Q: The target is a bacterial RNA-binding S4 domain-containing protein, or possibly one domain of it: MAKDDRQYVNFPLDREFIALNDLLKLAGVCDSGGAGKALVAAGEVAVDGATESRKTAKIRAGQVVDVAGVRIRVVAG

The starting binder is a nanobody: QLQLVESGGGLVQAGGSMRLSCAASRNSQFARMGWHRQAPGKQRELVAKILVNRPTYADSVKGRFTISRDNTKNTVYLQMNSLKVEDTAVYYCAAREFFGDDDYWGQGTQVTVSS

This is the structural model for those sequences.
């Protein structure tokens, strides 16, 4: 069965980190940083395979963020 | 060049239904897809959008219109039920890629609802 309908997107990060809610907004997954925080609070976001509860978690190159069937691969810029 | 192409518009009686489609000319990864409309003499307005998998509707169409997308076809749909004369407009498809700066827009398709 084809269970992996996931969309894969690379994001080149050219700084040390980006806050999770800002990454979600920048990706276009949500309309605002507040909406991004709400997604995290609802348990809808995973970082490196584990559900992330910290709304502004620092995301660095080499990490993977999963949300709404999308896998964002954060890579060095 | 990436293009969005709308189809499915035309003439329909009030109370009727119509389905619009919008397909991208090549594979692309859209974070947002949606429909706007512009009636003569009015400003373009958002009708519906789908942010990855989360739909949002203008109040004037809630309960009558349904947006959906098929990522395998890079296509977004608008099912319009219980159509009213006030729904008459040119309907435009819009999409924005993940991490995109700007929306892509279609050329529009006319929907005319006759009483």
């Amino acid at each position: 069965m084809a269970k992996d309908d996931r969309q894969y997107v690379n994001f080149p990060l050219d700084r040390e980190f980006i806050a999770l809610n800002d990454l979600l907004k920048l990706a276009g997954v949500c309309d605002s940083g507040g909406a991004g925080k709400a997604l995290v609070a609802a348990g809808e976001v995973a970082v490196d395979g584990a559900t992330e509860s910290r709304k502004t978690a620092k995301i660095r190159a080499g990490q993977v963020v999963d949300v709404a069937g999308v896998r964002i691969r954060v890579v060095a810029g | 060049q990436l293009q969005l192409v709308e189809s499915g518009g035309g003439l329909v009686q009030a109370g009727g239904s119509m389905r619009l489609s919008c397909a991208a000319s090549r594979n692309s990864q859209f974070a947002r897809m949606g429909w706007h409309r512009q009636a003569p003499g009015k400003q373009r307005e958002l009708v519906a959008k789908i942010l990855v998998n989360r739909p949002t509707y203008a109040d004037s169409v809630k309960g009558r219109f349904t947006i959906s997308r098929d990522n395998t076809k890079n296509t977004v749909y608008l099912q319009m039920n219980s159509l009213k004369v006030e729904d008459t407009a040119v309907y435009y498809c819009a999409a924005r890629e993940f991490f995109g700066d700007d929306d892509y827009w279609g050329q529009g398709t006319q929907v005319t609802v006759s009483s």

How does it sit on the target?

A: All structures and binding outcomes here are computed estimates, and none has been measured. Numbering runs sequentially along each chain, with no antibody scheme.

In the binder's CDR3 loop, F98 rests against target Q7, V9 and V70. F99 lies among target V9, F11, L23, L26, A27 and I72, with a backbone-to-backbone hydrogen bond to A27. In CDR2, L51 meets target V29 and C30, V52 meets target V29 and A68, and K49 and R54 form salt bridges with target D31 and E44 respectively. In CDR1, Q29 hydrogen-bonds to the backbone of target Y8, and A31 lies against target G28. This design is the first template, meaning the best so far, on which each step builds.

Q: What is the verdict on S28I+Q29N in CDR1: a help, a hindrance or neither?

A: A large predicted hindrance. In the template, S28 has no steady partner and Q29 bonds to target Y8. The variant cannot be placed reliably on the target, so contacts cannot tell us which substitution is responsible.

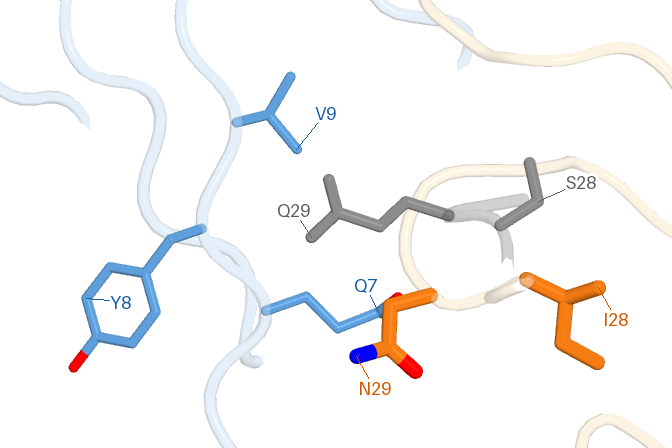
S28I+Q29N laid onto the template's pose, with old side chains in gray, new ones in orange and target Q7, Y8 and V9 in blue. Each close-up shows one of several predicted models, with close polar atoms joined by dashes; the description keeps to bonds found in a majority of the models.

Q: What's the binding outcome of L51I in CDR2?

A: A predicted improvement, so it becomes the template. Isoleucine keeps the contact with target V29 and gives up C30. Binder R32 gains a salt bridge with target D31, while binder R54 trades its bridge to E44 for a hydrogen bond to the target's V29 backbone. Isoleucine branches closer to the backbone than leucine, which may let these neighbours settle differently.

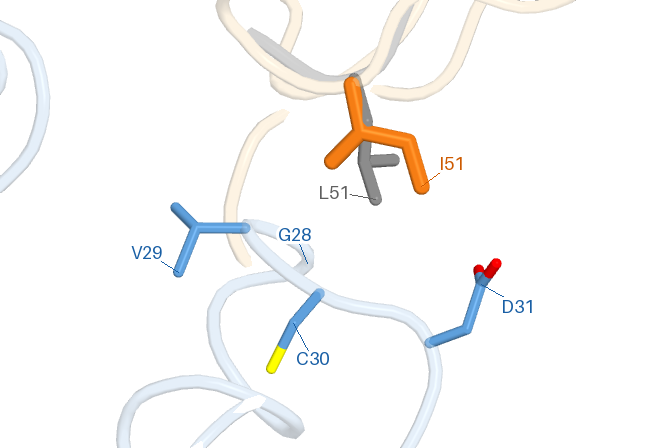
L51I beside target G28, V29, C30 and D31.

Q: After F30Q in CDR1, does the binder attach better?

A: No, it is predicted to attach far less well. F30 only grazes target Q7, yet the glutamine variant has no dependable pose. That slight contact does not explain the loss; perhaps the ring supports the loop's shape.

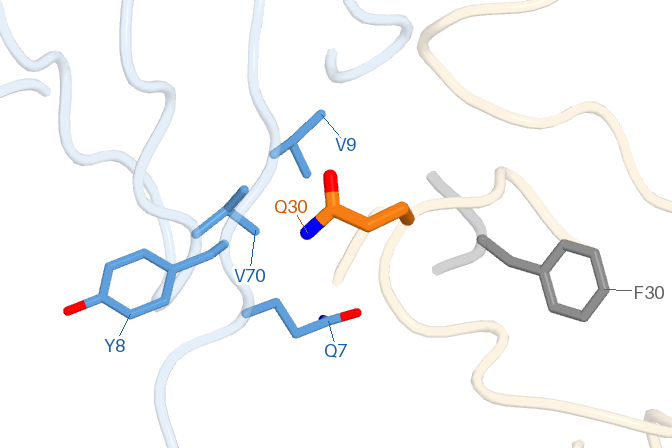
F30Q laid onto the template's pose near target Q7, Y8, V9 and V70.

Q: Predict the effect of K49R+R54M in CDR2 on complex formation.

A: It is predicted to be strongly disfavoured. R49 keeps the positive charge but merely brushes target D31, where lysine forms a salt bridge. M54 loses arginine's hold on target L39 and the V29 backbone. Binder N53 gains contact with target A68, evidently too little to compensate. Either substitution could be costly.

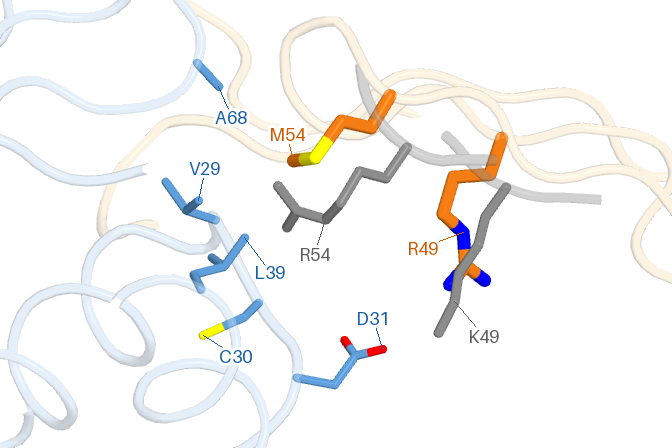
K49R+R54M with target V29, D31, L39 and A68.

Q: If we swap in A31I in CDR1, does the binder hold on any differently?

A: Yes, its predicted hold is much weaker. Isoleucine reaches target V29 as well as G28, but binder R32 loses its bridge to target D31, and binder F98 loses the contact it has with V29 in the template. The added bulk seems to displace useful interactions.

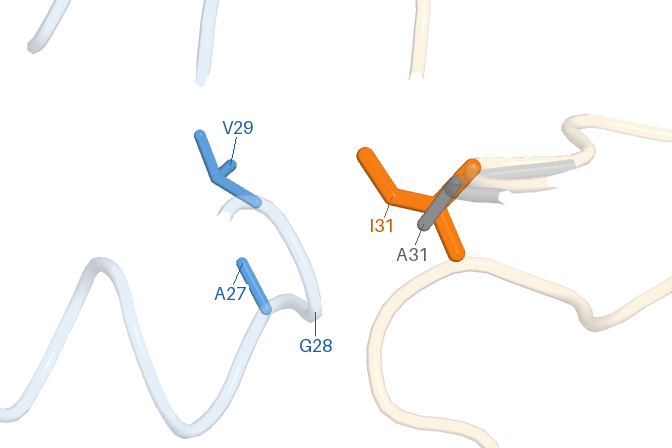
A31I beside target A27, G28 and V29.

Q: How does F98H in CDR3 compare with the template in affinity?

A: It is predicted to fall far short. Histidine still touches target V9 and V70, and hydrogen-bonds to Q7 and the A27 backbone. However, it loses target V29, and binder F99 loses its own backbone bond to A27. A polar ring probably suits this valine-rich patch poorly, despite the new bonds.

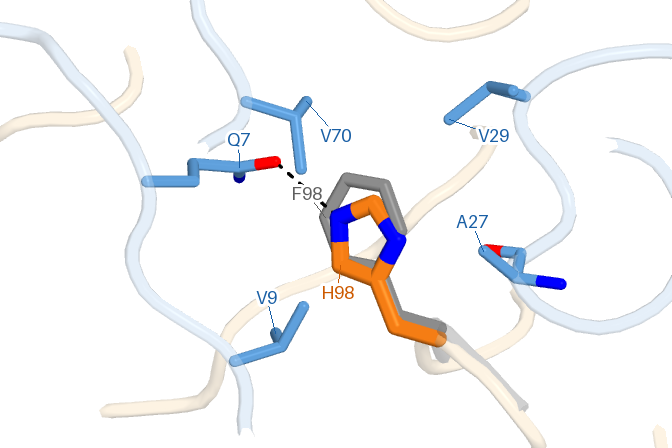
F98H among target Q7, V9, A27, V29 and V70.

Q: Is R54L in CDR2 a help, a hindrance or neither?

A: A major hindrance, by prediction. Arginine bonds to the backbone of target V29 and leans on L39. Leucine's side chain cannot donate that bond and hardly reaches L39. Although binder R32 gains a bond to the target's G28 backbone, arginine's reach and polar tip appear hard to replace.

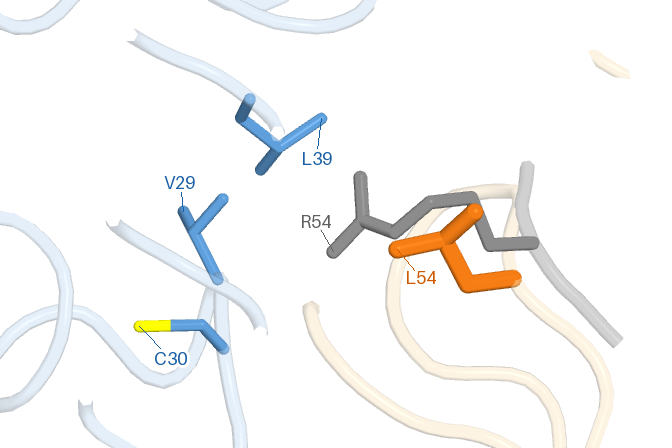
R54L near target V29, C30 and L39.

Q: What's the binding outcome of F98I+F99N in CDR3?

A: A large predicted reduction. The template's two rings cover the hydrophobic surface around target V9, F11 and V70, and without them no reliable pose emerges. Smaller side chains, one of them polar, probably cover it poorly, though this step cannot separate their effects.

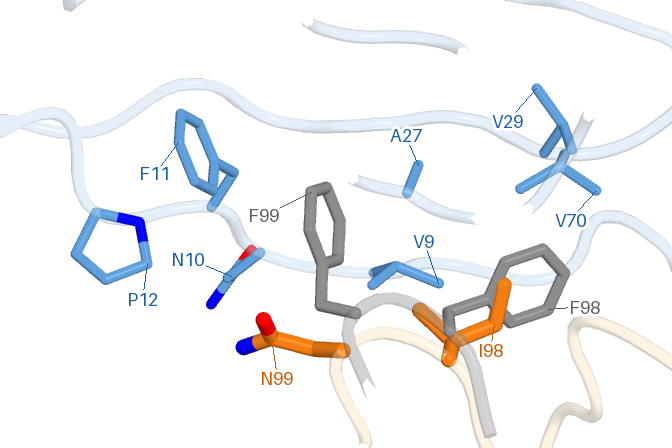
F98I+F99N laid onto the template's pose near target V9, F11, A27 and V70.

Q: With F98I alone, does the binder attach better?

A: No, it is expected to attach much less well. Isoleucine retains target V9 and V70 but loses Q7 and V29. The bond from binder Q29 to target Y8 and the bridge from binder R32 to target D31 also disappear. Hydrophobicity alone seems insufficient; taken with F98H, this suggests a need for a broad, nonpolar ring.

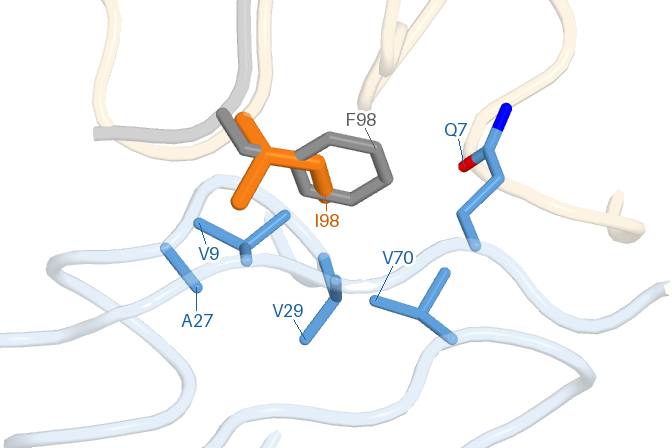
F98I among target Q7, V9, A27, V29 and V70.

Q: What does I51M+F98P, spanning CDR2 and CDR3, do to complex formation?

A: Formation is predicted to be heavily disfavoured. Both original residues touch target V29, and the variant has no trustworthy placement. Proline removes the aromatic ring and constrains the backbone, a plausible cause, but the flexible methionine may contribute.

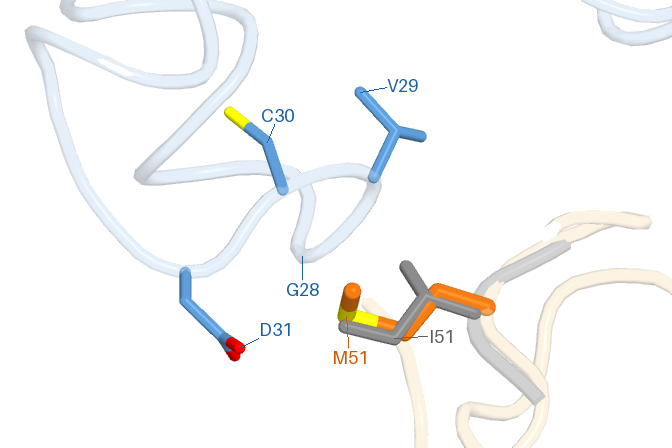
I51M laid onto the template's pose beside target G28, V29, C30 and D31.

Q: If we swap in I51L+R54L, does the hold change?

A: Yes, the modelled hold weakens sharply. This restores the starting leucine at binder position 51 and removes the arginine that bonds to target V29. The pose is too uncertain to read, but the result agrees with the single substitutions at both positions.

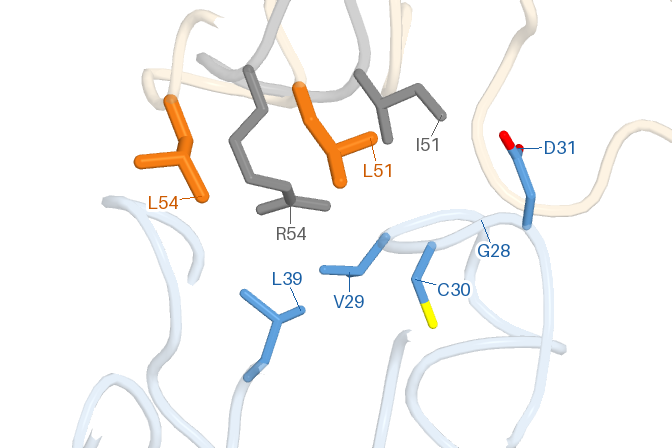
I51L+R54L with target V29, C30, D31 and L39.

Q: How does S28M in CDR1 compare with the template?

A: Its predicted affinity falls far short. S28 makes no lasting contact with the target, yet methionine leaves the binder without a convincing pose, so contacts offer no explanation. As with S28I, a larger hydrophobic residue might disturb the loop.

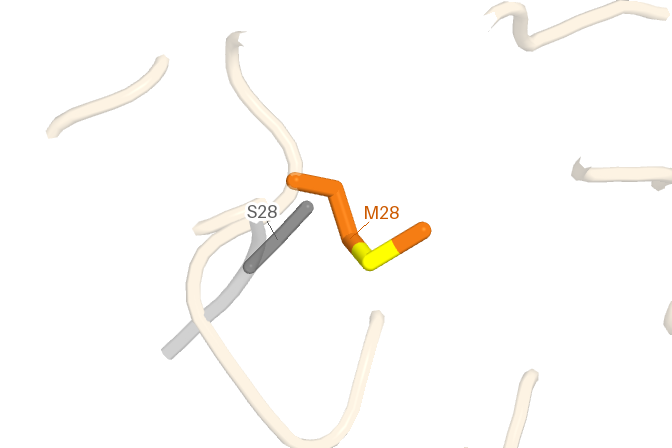
S28M laid onto the template's pose, with no target residue close enough to draw.

Q: What is the verdict on A31Y?

A: A severe predicted hindrance. Binder A31 fits against target G28, whereas the tyrosine variant cannot be positioned with confidence. Glycine has no side chain and allows a close approach, so this and A31I both suggest there is little spare room.

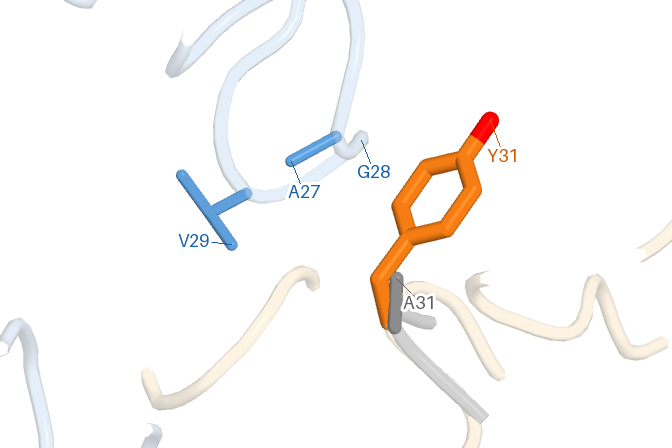
A31Y laid onto the template's pose beside target A27, G28 and V29.

Q: What's the binding outcome of I51L+R54K?

A: A predicted reduction. L51 regains target C30, but K54 finds no steady partner in place of arginine's V29 and L39, and binder R32 loses its bridge to target D31. Positive charge alone may not suffice at position 54, although reverting position 51 could itself account for the decline.

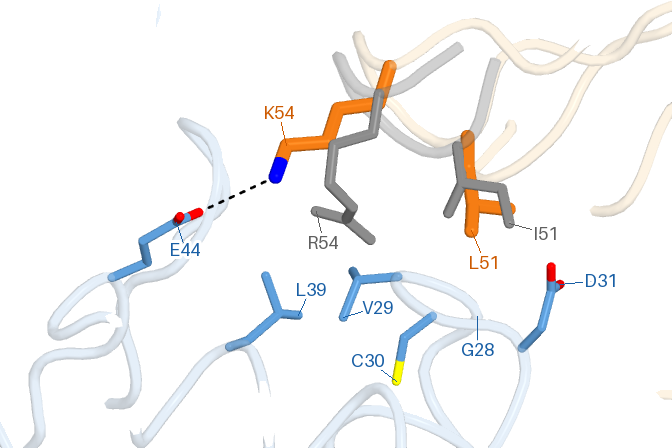
I51L+R54K with target V29, C30, D31, L39 and E44.

Q: After F30I+N53R, in CDR1 and CDR2, does the binder attach better?

A: No, it is predicted to attach less well. I30 skims target Q7 much as phenylalanine does. R53 replaces a faint touch on target A68 with a salt bridge to D5 and a hydrogen bond to its backbone. These gains do not explain the decline; losing the F30 ring may cost something within the binder.

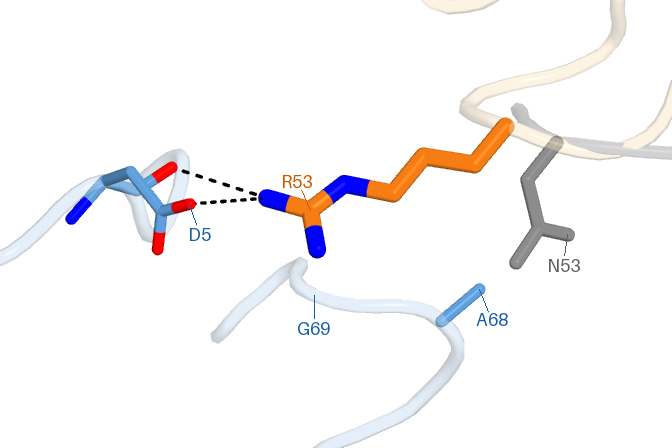
N53R near target D5, A68 and G69.

Q: Predict the effect of Q29N+F99M, in CDR1 and CDR3, on complex formation.

A: Formation is predicted to be favoured, and both substitutions join L51I in the template. The shorter N29 keeps the bond to the target's Y8 backbone and adds one to Q7, while the backbone of binder F30 also bonds to Q7. M99 keeps target V9, F11 and A27, including the backbone bond, but gives up L23, L26 and I72; binder F98 loses target V29. Flexible methionine may let CDR1 settle against the target strand, but neither substitution can be credited alone.

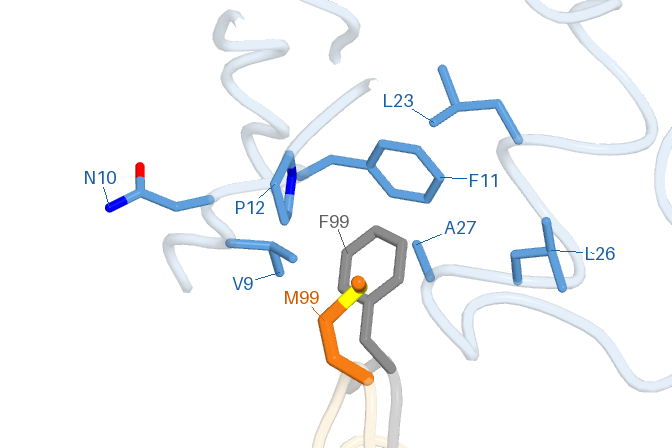
F99M among target V9, F11, L23, L26 and A27.

Q: If we swap in N53Y+M99F, does the binder hold on differently?

A: Yes, it is predicted to lose much of its hold. Y53, like asparagine, scarcely meets target A68. F99 recovers target L23, L26 and I72, but binder N29 and F30 lose their bonds to target Q7. Wider hydrophobic contact may come at the expense of those bonds, though tyrosine's share is unresolved.

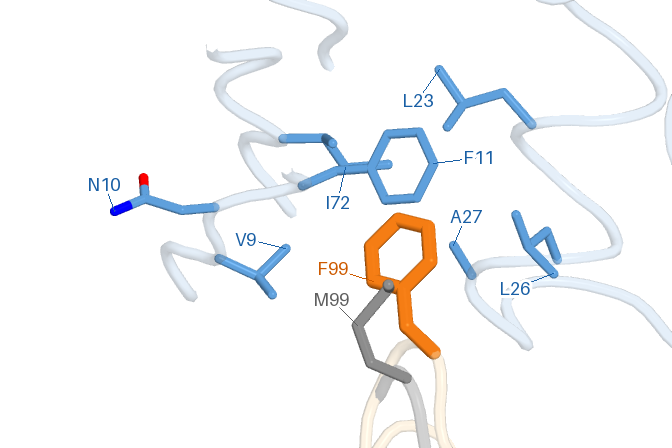
M99F among target V9, F11, L23, L26, A27 and I72.

Q: How does N29M compare with the template in affinity?

A: It falls short in the predictions. Methionine lies against target Q7 and Y8 without asparagine's hydrogen bonds, and binder F30 loses its bond to Q7 too. This stretch of strand appears to prefer a polar partner.

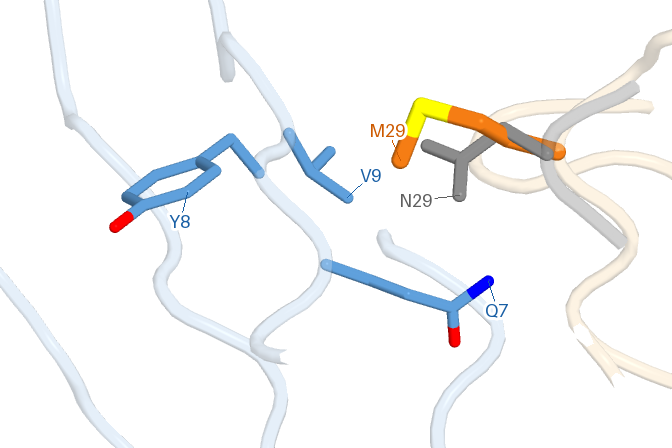
N29M beside target Q7, Y8 and V9.

Q: Is N53F+R54K in CDR2 a help, a hindrance or neither?

A: A large predicted hindrance. F53 makes fuller contact with target A68, but K54 loses target V29 and L39, and binder R32 loses its bridge to target D31. With I51 retained this time, the result strengthens the suspicion that lysine cannot replace arginine, although N53F may also hurt.

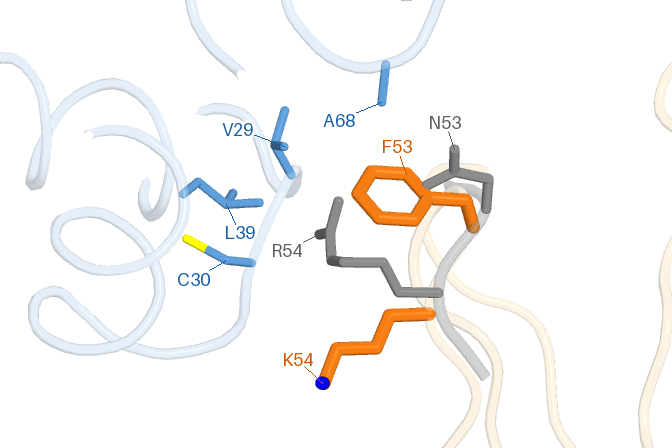
N53F+R54K with target V29, C30, L39 and A68.

Q: Which design comes out best overall?

A: The one carrying Q29N+L51I+F99M. It is predicted to bind far better than the start, with a confidently modelled interface: QLQLVESGGGLVQAGGSMRLSCAASRNSNFARMGWHRQAPGKQRELVAKIIVNRPTYADSVKGRFTISRDNTKNTVYLQMNSLKVEDTAVYYCAAREFMGDDDYWGQGTQVTVSS

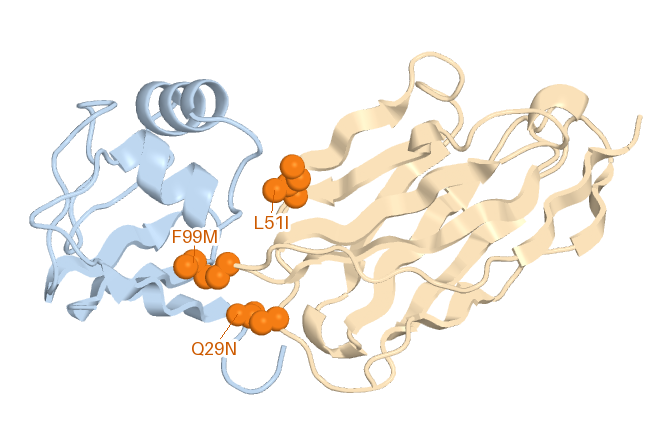
The whole final complex, with the target pale blue, the binder pale orange and the side chains changed by Q29N+L51I+F99M as orange spheres.

Q: What does this target want from a binder?

A: The predictions favour nonpolar cover from CDR3: a phenylalanine ring at 98 against target V9 and V70, and methionine at 99 against V9, F11 and A27. They favour that methionine together with asparagine at binder position 29, which bonds to target Q7 and Y8. In CDR2 they favour I51 and V52 against target V29, with arginine at 54 reaching its backbone. Binder R32 and K49 supply positive charge for target D31.

They argue against bulk at binder positions 28 and 31, and against replacing F30, R54 or F98. Even residues that hardly meet the target can matter, and extra contact tends not to pay when existing hydrogen bonds or salt bridges are lost.